Researcher: This site asks a binder to cover hydrophobic patches on helices while accommodating the charged side chains, mostly acidic, that lie among them. The target is a DUF3572 domain-containing protein from Hyphomicrobiaceae, and the binder is a nanobody, numbered sequentially along its chain.

Target: MSRLKPERITSDNAEAIALEALGFLADDPQRLSRFLSLTGMEPVHLRATAKTREFQDAVLEYMLGDESLLLMFCQDAGIDPMAIASAHALLNGNR

Starting nanobody: QVQLQESGGGLVQPGGSLRLSCAASGRTPRHQAMGWFRQAPGKGREFVASIYRVIGLPDYTDSVKGRFTISRDNAKNTMYLQMNNLKPEDTATYYCARPRRFAPPGSVDGVDHWGQGTQVTVSS

Co-folded model of the target and the binder:
Amino acid sequence: MSRLKPERITSDNAEAIALEALGFLADDPQRLSRFLSLTGMEPVHLRATAKTREFQDAVLEYMLGDESLLLMFCQDAGIDPMAIASAHALLNGNR
Amino acid sequence: QVQLQESGGGLVQPGGSLRLSCAASGRTPRHQAMGWFRQAPGKGREFVASIYRVIGLPDYTDSVKGRFTISRDNAKNTMYLQMNNLKPEDTATYYCARPRRFAPPGSVDGVDHWGQGTQVTVSS
């Protein structure tokens, strides 16, 4: 099985992972609404902020905080959940 | 198995416009980006524009910003590149491309599948 593993994560992968995770959230209106509500983000600002490191970090942090959602995304995407944690760490690495 | 078919290329004068289409057949990842690349004679392929399937978020190489617009019609599984104010420097074969899952959409090395290409020639 060819899963994306944590040791292959770079800052470019991390962005792509975050944006594909956002796509997964946006594909279901209830998932998206809950994400926006819990992060305090207005839908109109998604486009303006989606490419920022802070937003991408927030998407991955949200996913990591909900094990059921995380595992659902990772099974669908063919990615190791530890790779999500690695991507989050990279986006958050200046802290 | 994915197939990508470009159309809409042609000969146009400087300042003119063209609209390229990329029809995808077969299975495509729902949340992945798709992109346009181009190759001028004697040069490597370079990134032009990308868009994510669900969330959009168009991205462009600097030389085409403000002149080119990428868009999608997900129902038709089709991506478009509207090219306005064309310049001789835009002359190239234009390819649509599908990146591997989680590959950066602007990376040639990350492309999983290429279309056959459509020629755009900007000449007076």

How do the two meet?

Modeller: All structures and outcomes here come from computation, not measurement. The binder's CDR1 lies near the target's Gly23, Asp27 and Asp76, CDR2 covers its Leu19 and Leu22, and CDR3 reaches its Asn13, Ile17 and Glu20. Each trial alters the binder and is compared with the parent, the best design so far.

Researcher: What comes of arginine in place of His31, with asparagine in place of Gln32?

Modeller: Computed binding goes down. His31 rests against the target's Glu20, Gly23 and Phe24, while Gln32 only grazes Glu20. The variant has no reliable pose, so the cause is unclear, although arginine may fit poorly here despite the nearby acids.

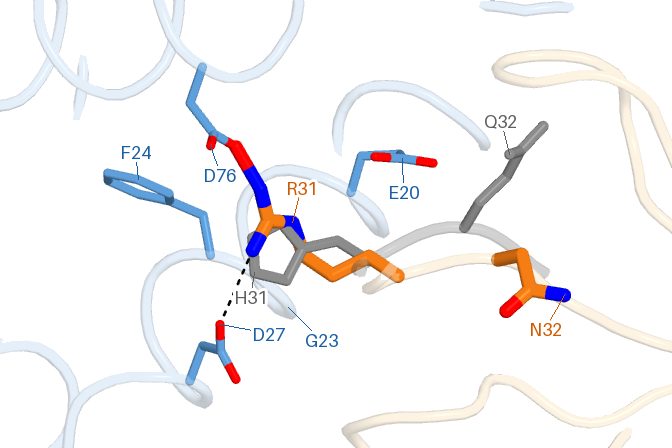
Arginine in place of His31 and asparagine in place of Gln32, with old side chains gray, new ones orange, and target residues including Glu20 and Phe24 blue. The close-ups each come from a single predicted structure, whose polar contacts are dashed; the text counts only contacts that most of the models share.

Researcher: And leucine in place of Ile55?

Modeller: Predicted affinity holds about level, so the parent stays. Leucine keeps the contacts with the target's Leu19 and Leu22, adding Gly23 and a backbone hydrogen bond to Arg47. The binder's Val54 and Leu57, however, lose touch with Gly23 and Leu19 respectively, which may cancel the gain.

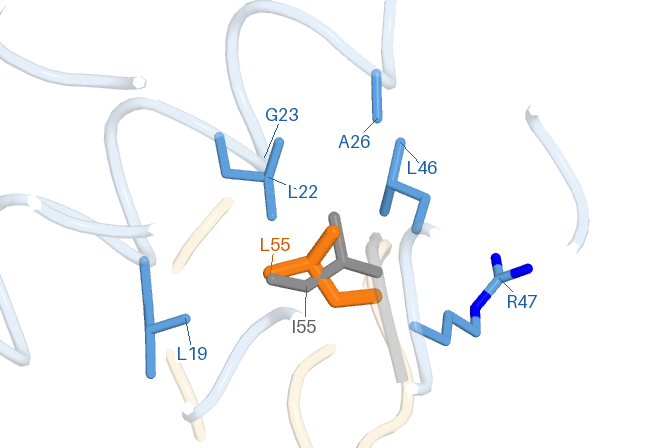
Leucine in place of Ile55, near the target's Leu19, Leu22, Gly23 and Arg47.

Researcher: What about tryptophan in place of Pro58 and serine in place of Phe102?

Modeller: The modelled interface deteriorates. Phe102 touches the target's Leu4, Ile17, Glu20, Phe73, Ala77 and Ile79. Serine retains only Ile17 from that group, and its backbone still bonds to the target's Asn13 but no longer to Glu20. Trp58 merely brushes the target's Lys51. Either replacement could be responsible.

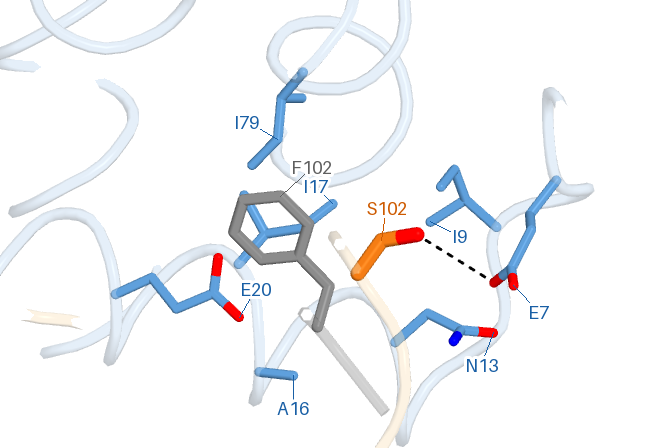
Serine in place of Phe102, near the target's Asn13, Ile17, Glu20 and Ile79.

Researcher: How about phenylalanine in place of both Tyr52 and Leu57?

Modeller: Predicted affinity falls sharply. Both original residues lean on the target's Leu19, and Leu57 also meets its Arg47, Ala50 and Lys51. With no dependable structure for the variant, the missing hydroxyl and the added bulk both remain suspects.

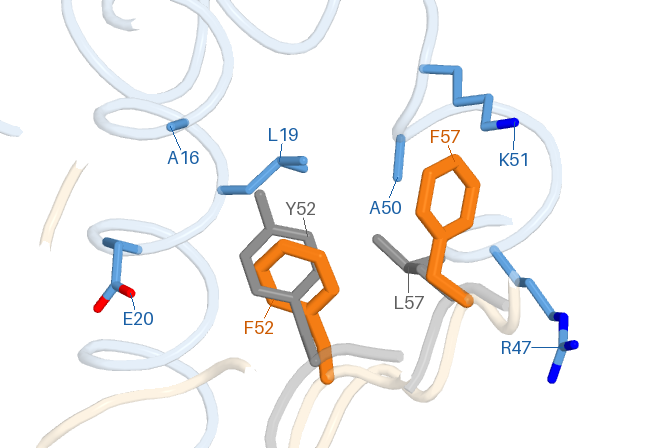
Phenylalanine in place of Tyr52 and Leu57, near the target's Leu19, Arg47 and Lys51.

Researcher: And valine in place of Tyr52, alone?

Modeller: The modelled interaction gets much weaker, and no convincing pose emerges. A short, branched side chain probably cannot reach across the target's Leu19 as tyrosine does.

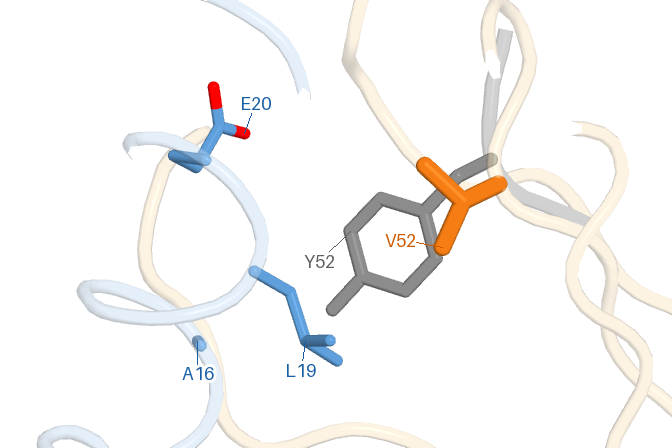
Valine in place of Tyr52, near the target's Ala16, Leu19 and Glu20.

Researcher: What does alanine in place of Arg101 do?

Modeller: Computed binding goes up, and this becomes the parent. Arginine forms a salt bridge with the target's Glu20 and lies against its Ala77, whereas alanine hardly reaches either. Those losses don't explain the gain. Perhaps ordering and desolvating the long, charged side chain costs more than the bridge repays.

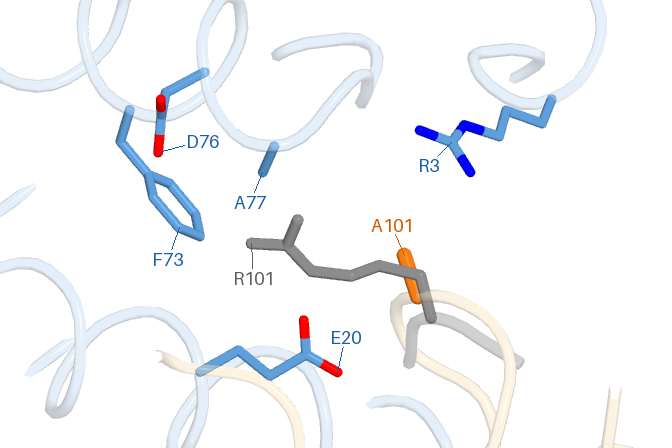
Alanine in place of Arg101, near the target's Glu20 and Ala77.

Researcher: What about serine in place of Arg30, with leucine in place of Phe102?

Modeller: That pair is expected to hurt. At position 30, a salt bridge to the target's Asp27 becomes a hydrogen bond. Leu102 still touches the target's Ile17 and Ile79 and adds Ala83, but gives up Phe73, Ala77 and the backbone bond to Glu20. The two effects cannot be separated.

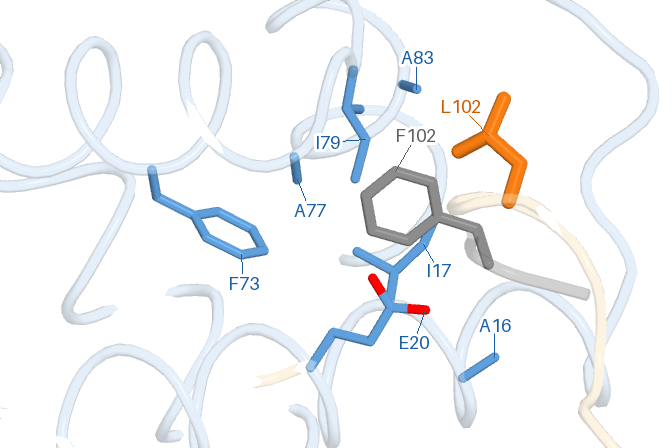
Leucine in place of Phe102, near the target's Ile17, Glu20, Phe73 and Ile79.

Researcher: And tyrosine in place of His31, with leucine in place of Gln32?

Modeller: The modelled interface improves, and both are carried forward. In the parent, His31 meets just the target's Glu20 and Gly23. Tyrosine also reaches Phe24, Phe73, Asp76 and Ala77, hydrogen bonding to Asp76 and the Ala77 backbone. A ring with a polar tip seems suited to this mixed surface, though Leu32, now settled against Glu20, may contribute.

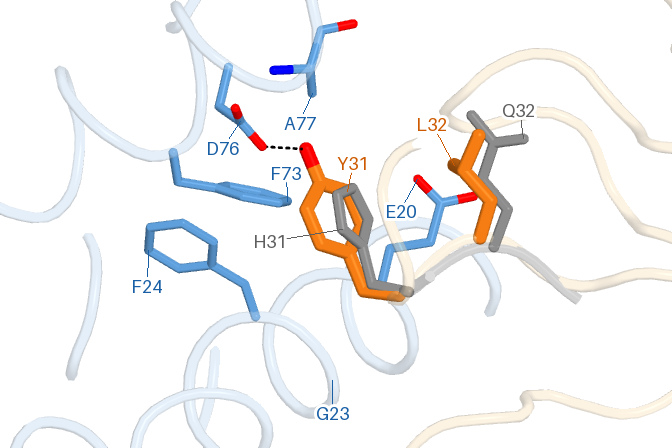
Tyrosine in place of His31 and leucine in place of Gln32, near the target's Glu20, Phe24, Phe73 and Asp76.

Researcher: What happens with glycine in place of Tyr52?

Modeller: Computed binding drops steeply, and the variant cannot be placed with confidence. Glycine leaves no side chain to cover the target's Leu19, and it may also loosen CDR2.

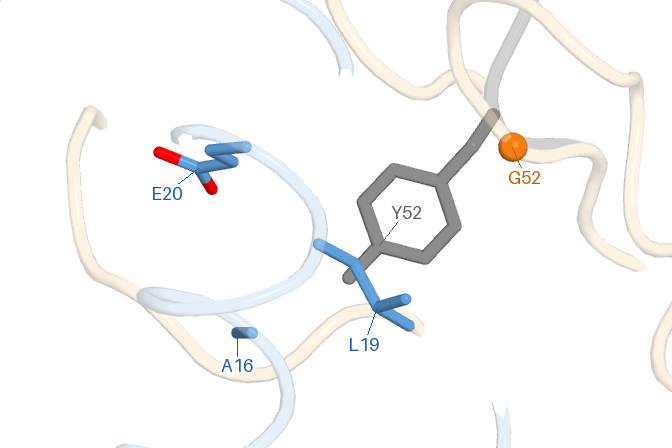
Glycine in place of Tyr52, laid onto the parent's pose near the target's Ala16, Leu19 and Glu20.

Researcher: And aspartate in place of Tyr52?

Modeller: Predicted affinity falls a long way, again without a trustworthy pose. Aspartate would bring negative charge beside the target's hydrophobic Leu19 and acidic Glu20. Since valine and glycine also fare badly, losing tyrosine itself is the likely common cause.

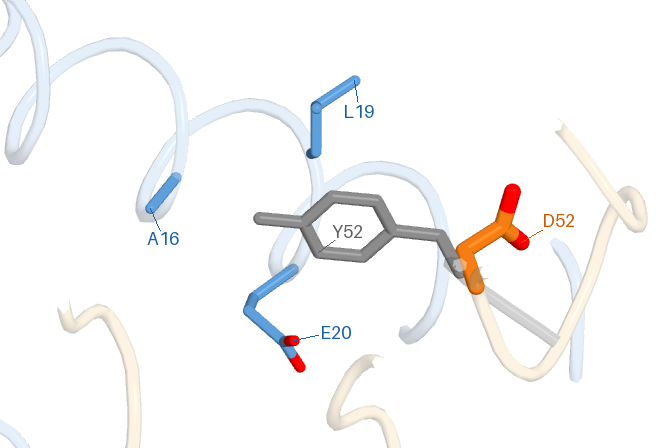
Aspartate in place of Tyr52, near the target's Ala16, Leu19 and Glu20.

Researcher: How does arginine in place of Leu32 fare?

Modeller: The modelled interaction is about as strong as before, so leucine stays. Nonpolar contact with the target's Glu20 gives way to a salt bridge with it. The position apparently accepts either chemistry, with no clear reward for pairing charges.

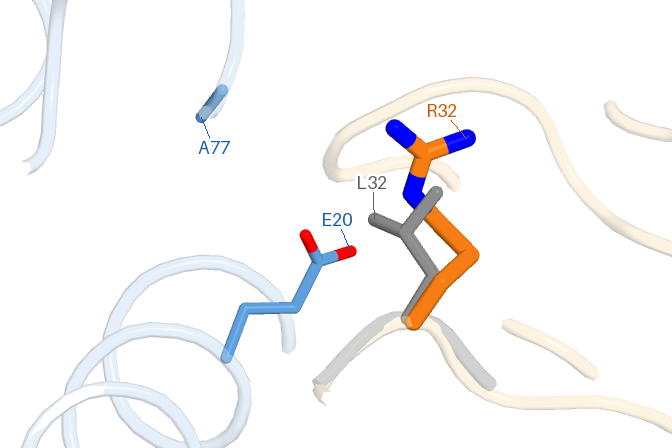
Arginine in place of Leu32, near the target's Glu20 and Ala77.

Researcher: What about serine in place of Tyr31 and lysine in place of Val54?

Modeller: The modelled interface deteriorates severely, leaving the pose uncertain. Serine is presumably too short to reproduce tyrosine's contacts with the target's Phe24, Phe73 and Asp76. Lysine may also crowd the spot where valine meets the target's Gly23, Ala26 and Asp27.

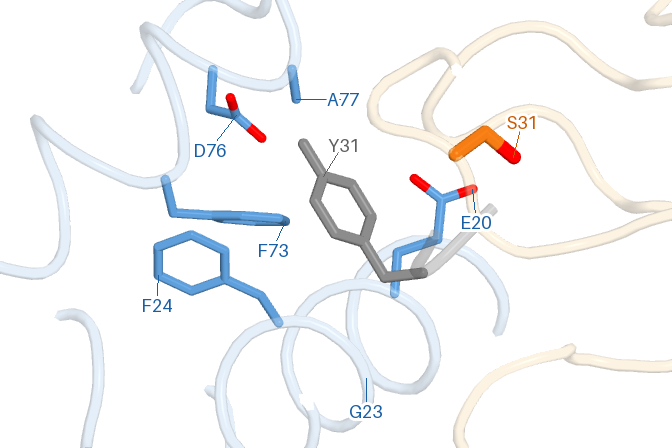
Serine in place of Tyr31, laid onto the parent's pose near the target's Phe24, Phe73 and Asp76.

Researcher: And leucine in place of Arg100, with isoleucine in place of Ala103?

Modeller: Together they are expected to hurt badly. Arg100 makes a salt bridge with the target's Glu7 in the parent, and Ala103 skims its Asn13, Ala16 and Glu20. Lost charge or new crowding could be to blame, but there is no reliable pose to show which.

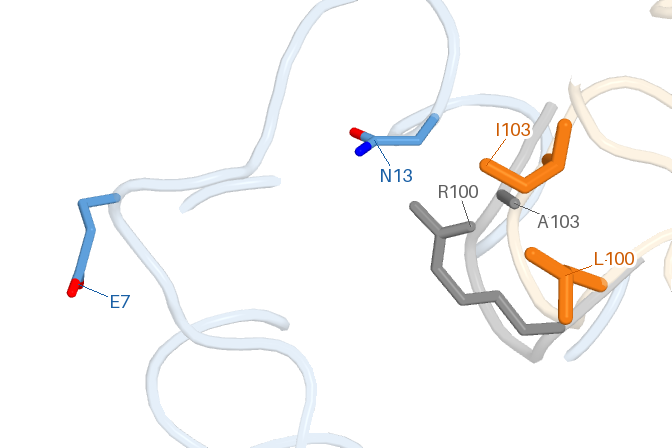
Leucine in place of Arg100 and isoleucine in place of Ala103, near the target's Glu7 and Asn13.

Researcher: What follows from phenylalanine in place of Ile55 and tryptophan in place of Leu57?

Modeller: Computed binding goes far down, with no credible arrangement of the complex. Ile55 sits against the target's Leu22, and Leu57 against its Leu19 and Lys51. This surface may lack room for large rings, even though they are hydrophobic too.

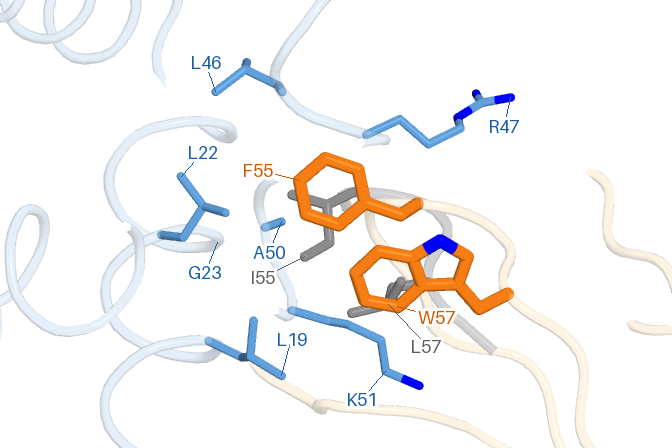
Phenylalanine in place of Ile55 and tryptophan in place of Leu57, near the target's Leu19, Leu22 and Lys51.

Researcher: How about leucine in place of Pro29 and glycine in place of Phe102?

Modeller: Predicted affinity rises, giving a new parent. Leu29, like proline, scarcely meets the target's Asp76. Glycine gives up the ring's hydrophobic contacts but keeps the backbone bonds to the target's Asn13 and Glu20, the latter of which the serine and leucine variants lose. Elsewhere, the binder's Arg27 gains a hydrogen bond to the Asp76 backbone, and its Ala101 settles onto the target's Ala77. Backbone placement may matter more than bulk at 102, although neither replacement is isolated.

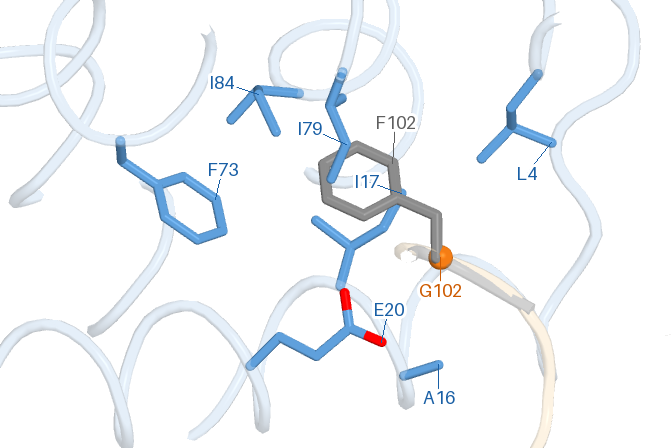
Glycine in place of Phe102, near the target's Ile17, Glu20, Phe73 and Ile79.

Researcher: And aspartate in place of Leu29?

Modeller: Computed binding is essentially unchanged, and leucine is kept. A glancing contact becomes a like-charge approach to the target's Asp76, while the binder's Tyr31 gains a hydrogen bond to that residue's backbone. These may offset each other, or position 29 may matter little.

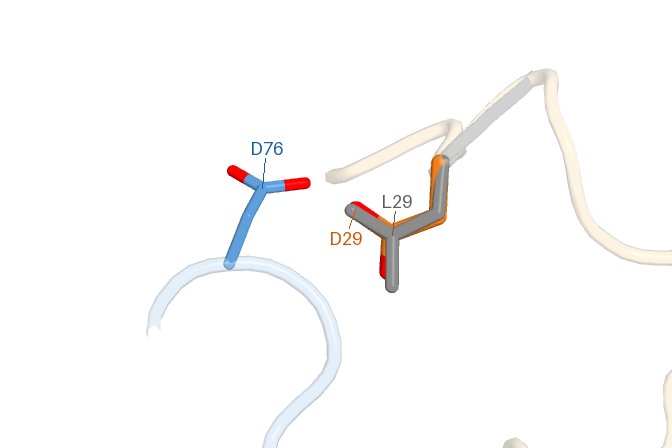
Aspartate in place of Leu29, near the target's Asp76.

Researcher: What about asparagine in place of Val54 and tyrosine in place of Pro104?

Modeller: The modelled interaction gets weaker. Asparagine hydrogen bonds to the target's Gly23 backbone but loses valine's contacts with Ala26 and Asp27. Tyr104 rests on the target's Asp12, as proline does. Poorer packing at 54 is a possible cause, as is losing proline's rigidity.

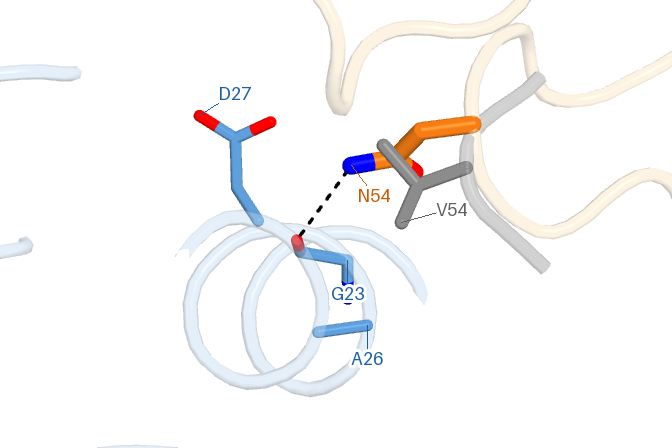
Asparagine in place of Val54, near the target's Gly23, Ala26 and Asp27.

Researcher: And serine in place of Val54, with threonine in place of Pro58?

Modeller: Predicted affinity stays about the same, so the parent stands. Serine keeps the target's Gly23, loses Ala26 and hydrogen bonds to Asp27, perhaps a fair exchange. Neither residue at 58 makes lasting contact. The binder's Gly56 loses its backbone bond to the target's Arg47 both here and in the preceding trial, so that loss alone is unlikely to explain the earlier decline.

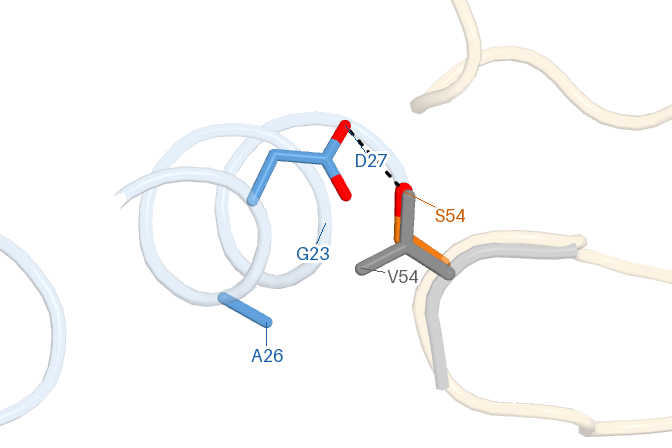
Serine in place of Val54, near the target's Gly23, Ala26 and Asp27.

Researcher: Which design is best overall?

Modeller: The one carrying Leu29, Tyr31, Leu32, Ala101 and Gly102. Its computed binding is far better than the starting nanobody's, and its interface is predicted with confidence.

Final nanobody: QVQLQESGGGLVQPGGSLRLSCAASGRTLRYLAMGWFRQAPGKGREFVASIYRVIGLPDYTDSVKGRFTISRDNAKNTMYLQMNNLKPEDTATYYCARPRAGAPPGSVDGVDHWGQGTQVTVSS

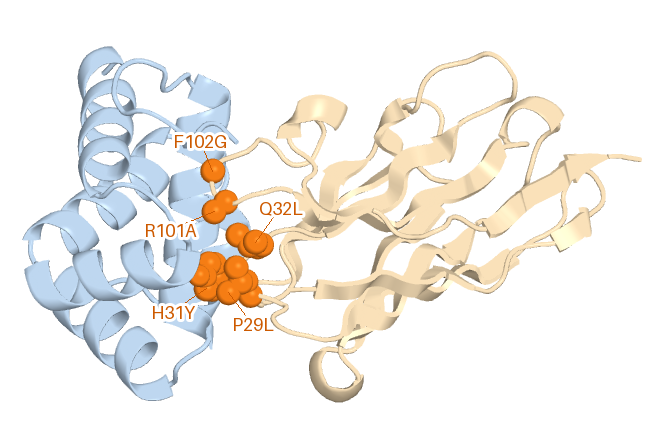
The whole final complex, with the target pale blue, the binder pale orange and side chains that differ from the start as orange spheres.

Researcher: So what does this target want from a binder?

Modeller: In CDR1, the predictions favor tyrosine at 31, spanning the target's Phe24 and Phe73 and bonding to its Asp76. The binder's Arg27 and Arg30 pair with the target's Asp76 and Asp27 respectively, and position 32 takes leucine or arginine.

In CDR2, they favor Tyr52 on the target's Leu19, a compact residue at 54, and aliphatic side chains at 55 and 57. In CDR3, they favor alanine at 101 and a backbone at 102 that bonds to the target's Asn13 and Glu20, as glycine's does.

They argue against replacing Tyr52. Less certainly, because the replacements come in pairs, they discourage arginine or serine at 31, large rings at 55 and 57, and disturbing Arg100 and Ala103. Acidic as the site is, they appear to reward close fit more than extra positive charge.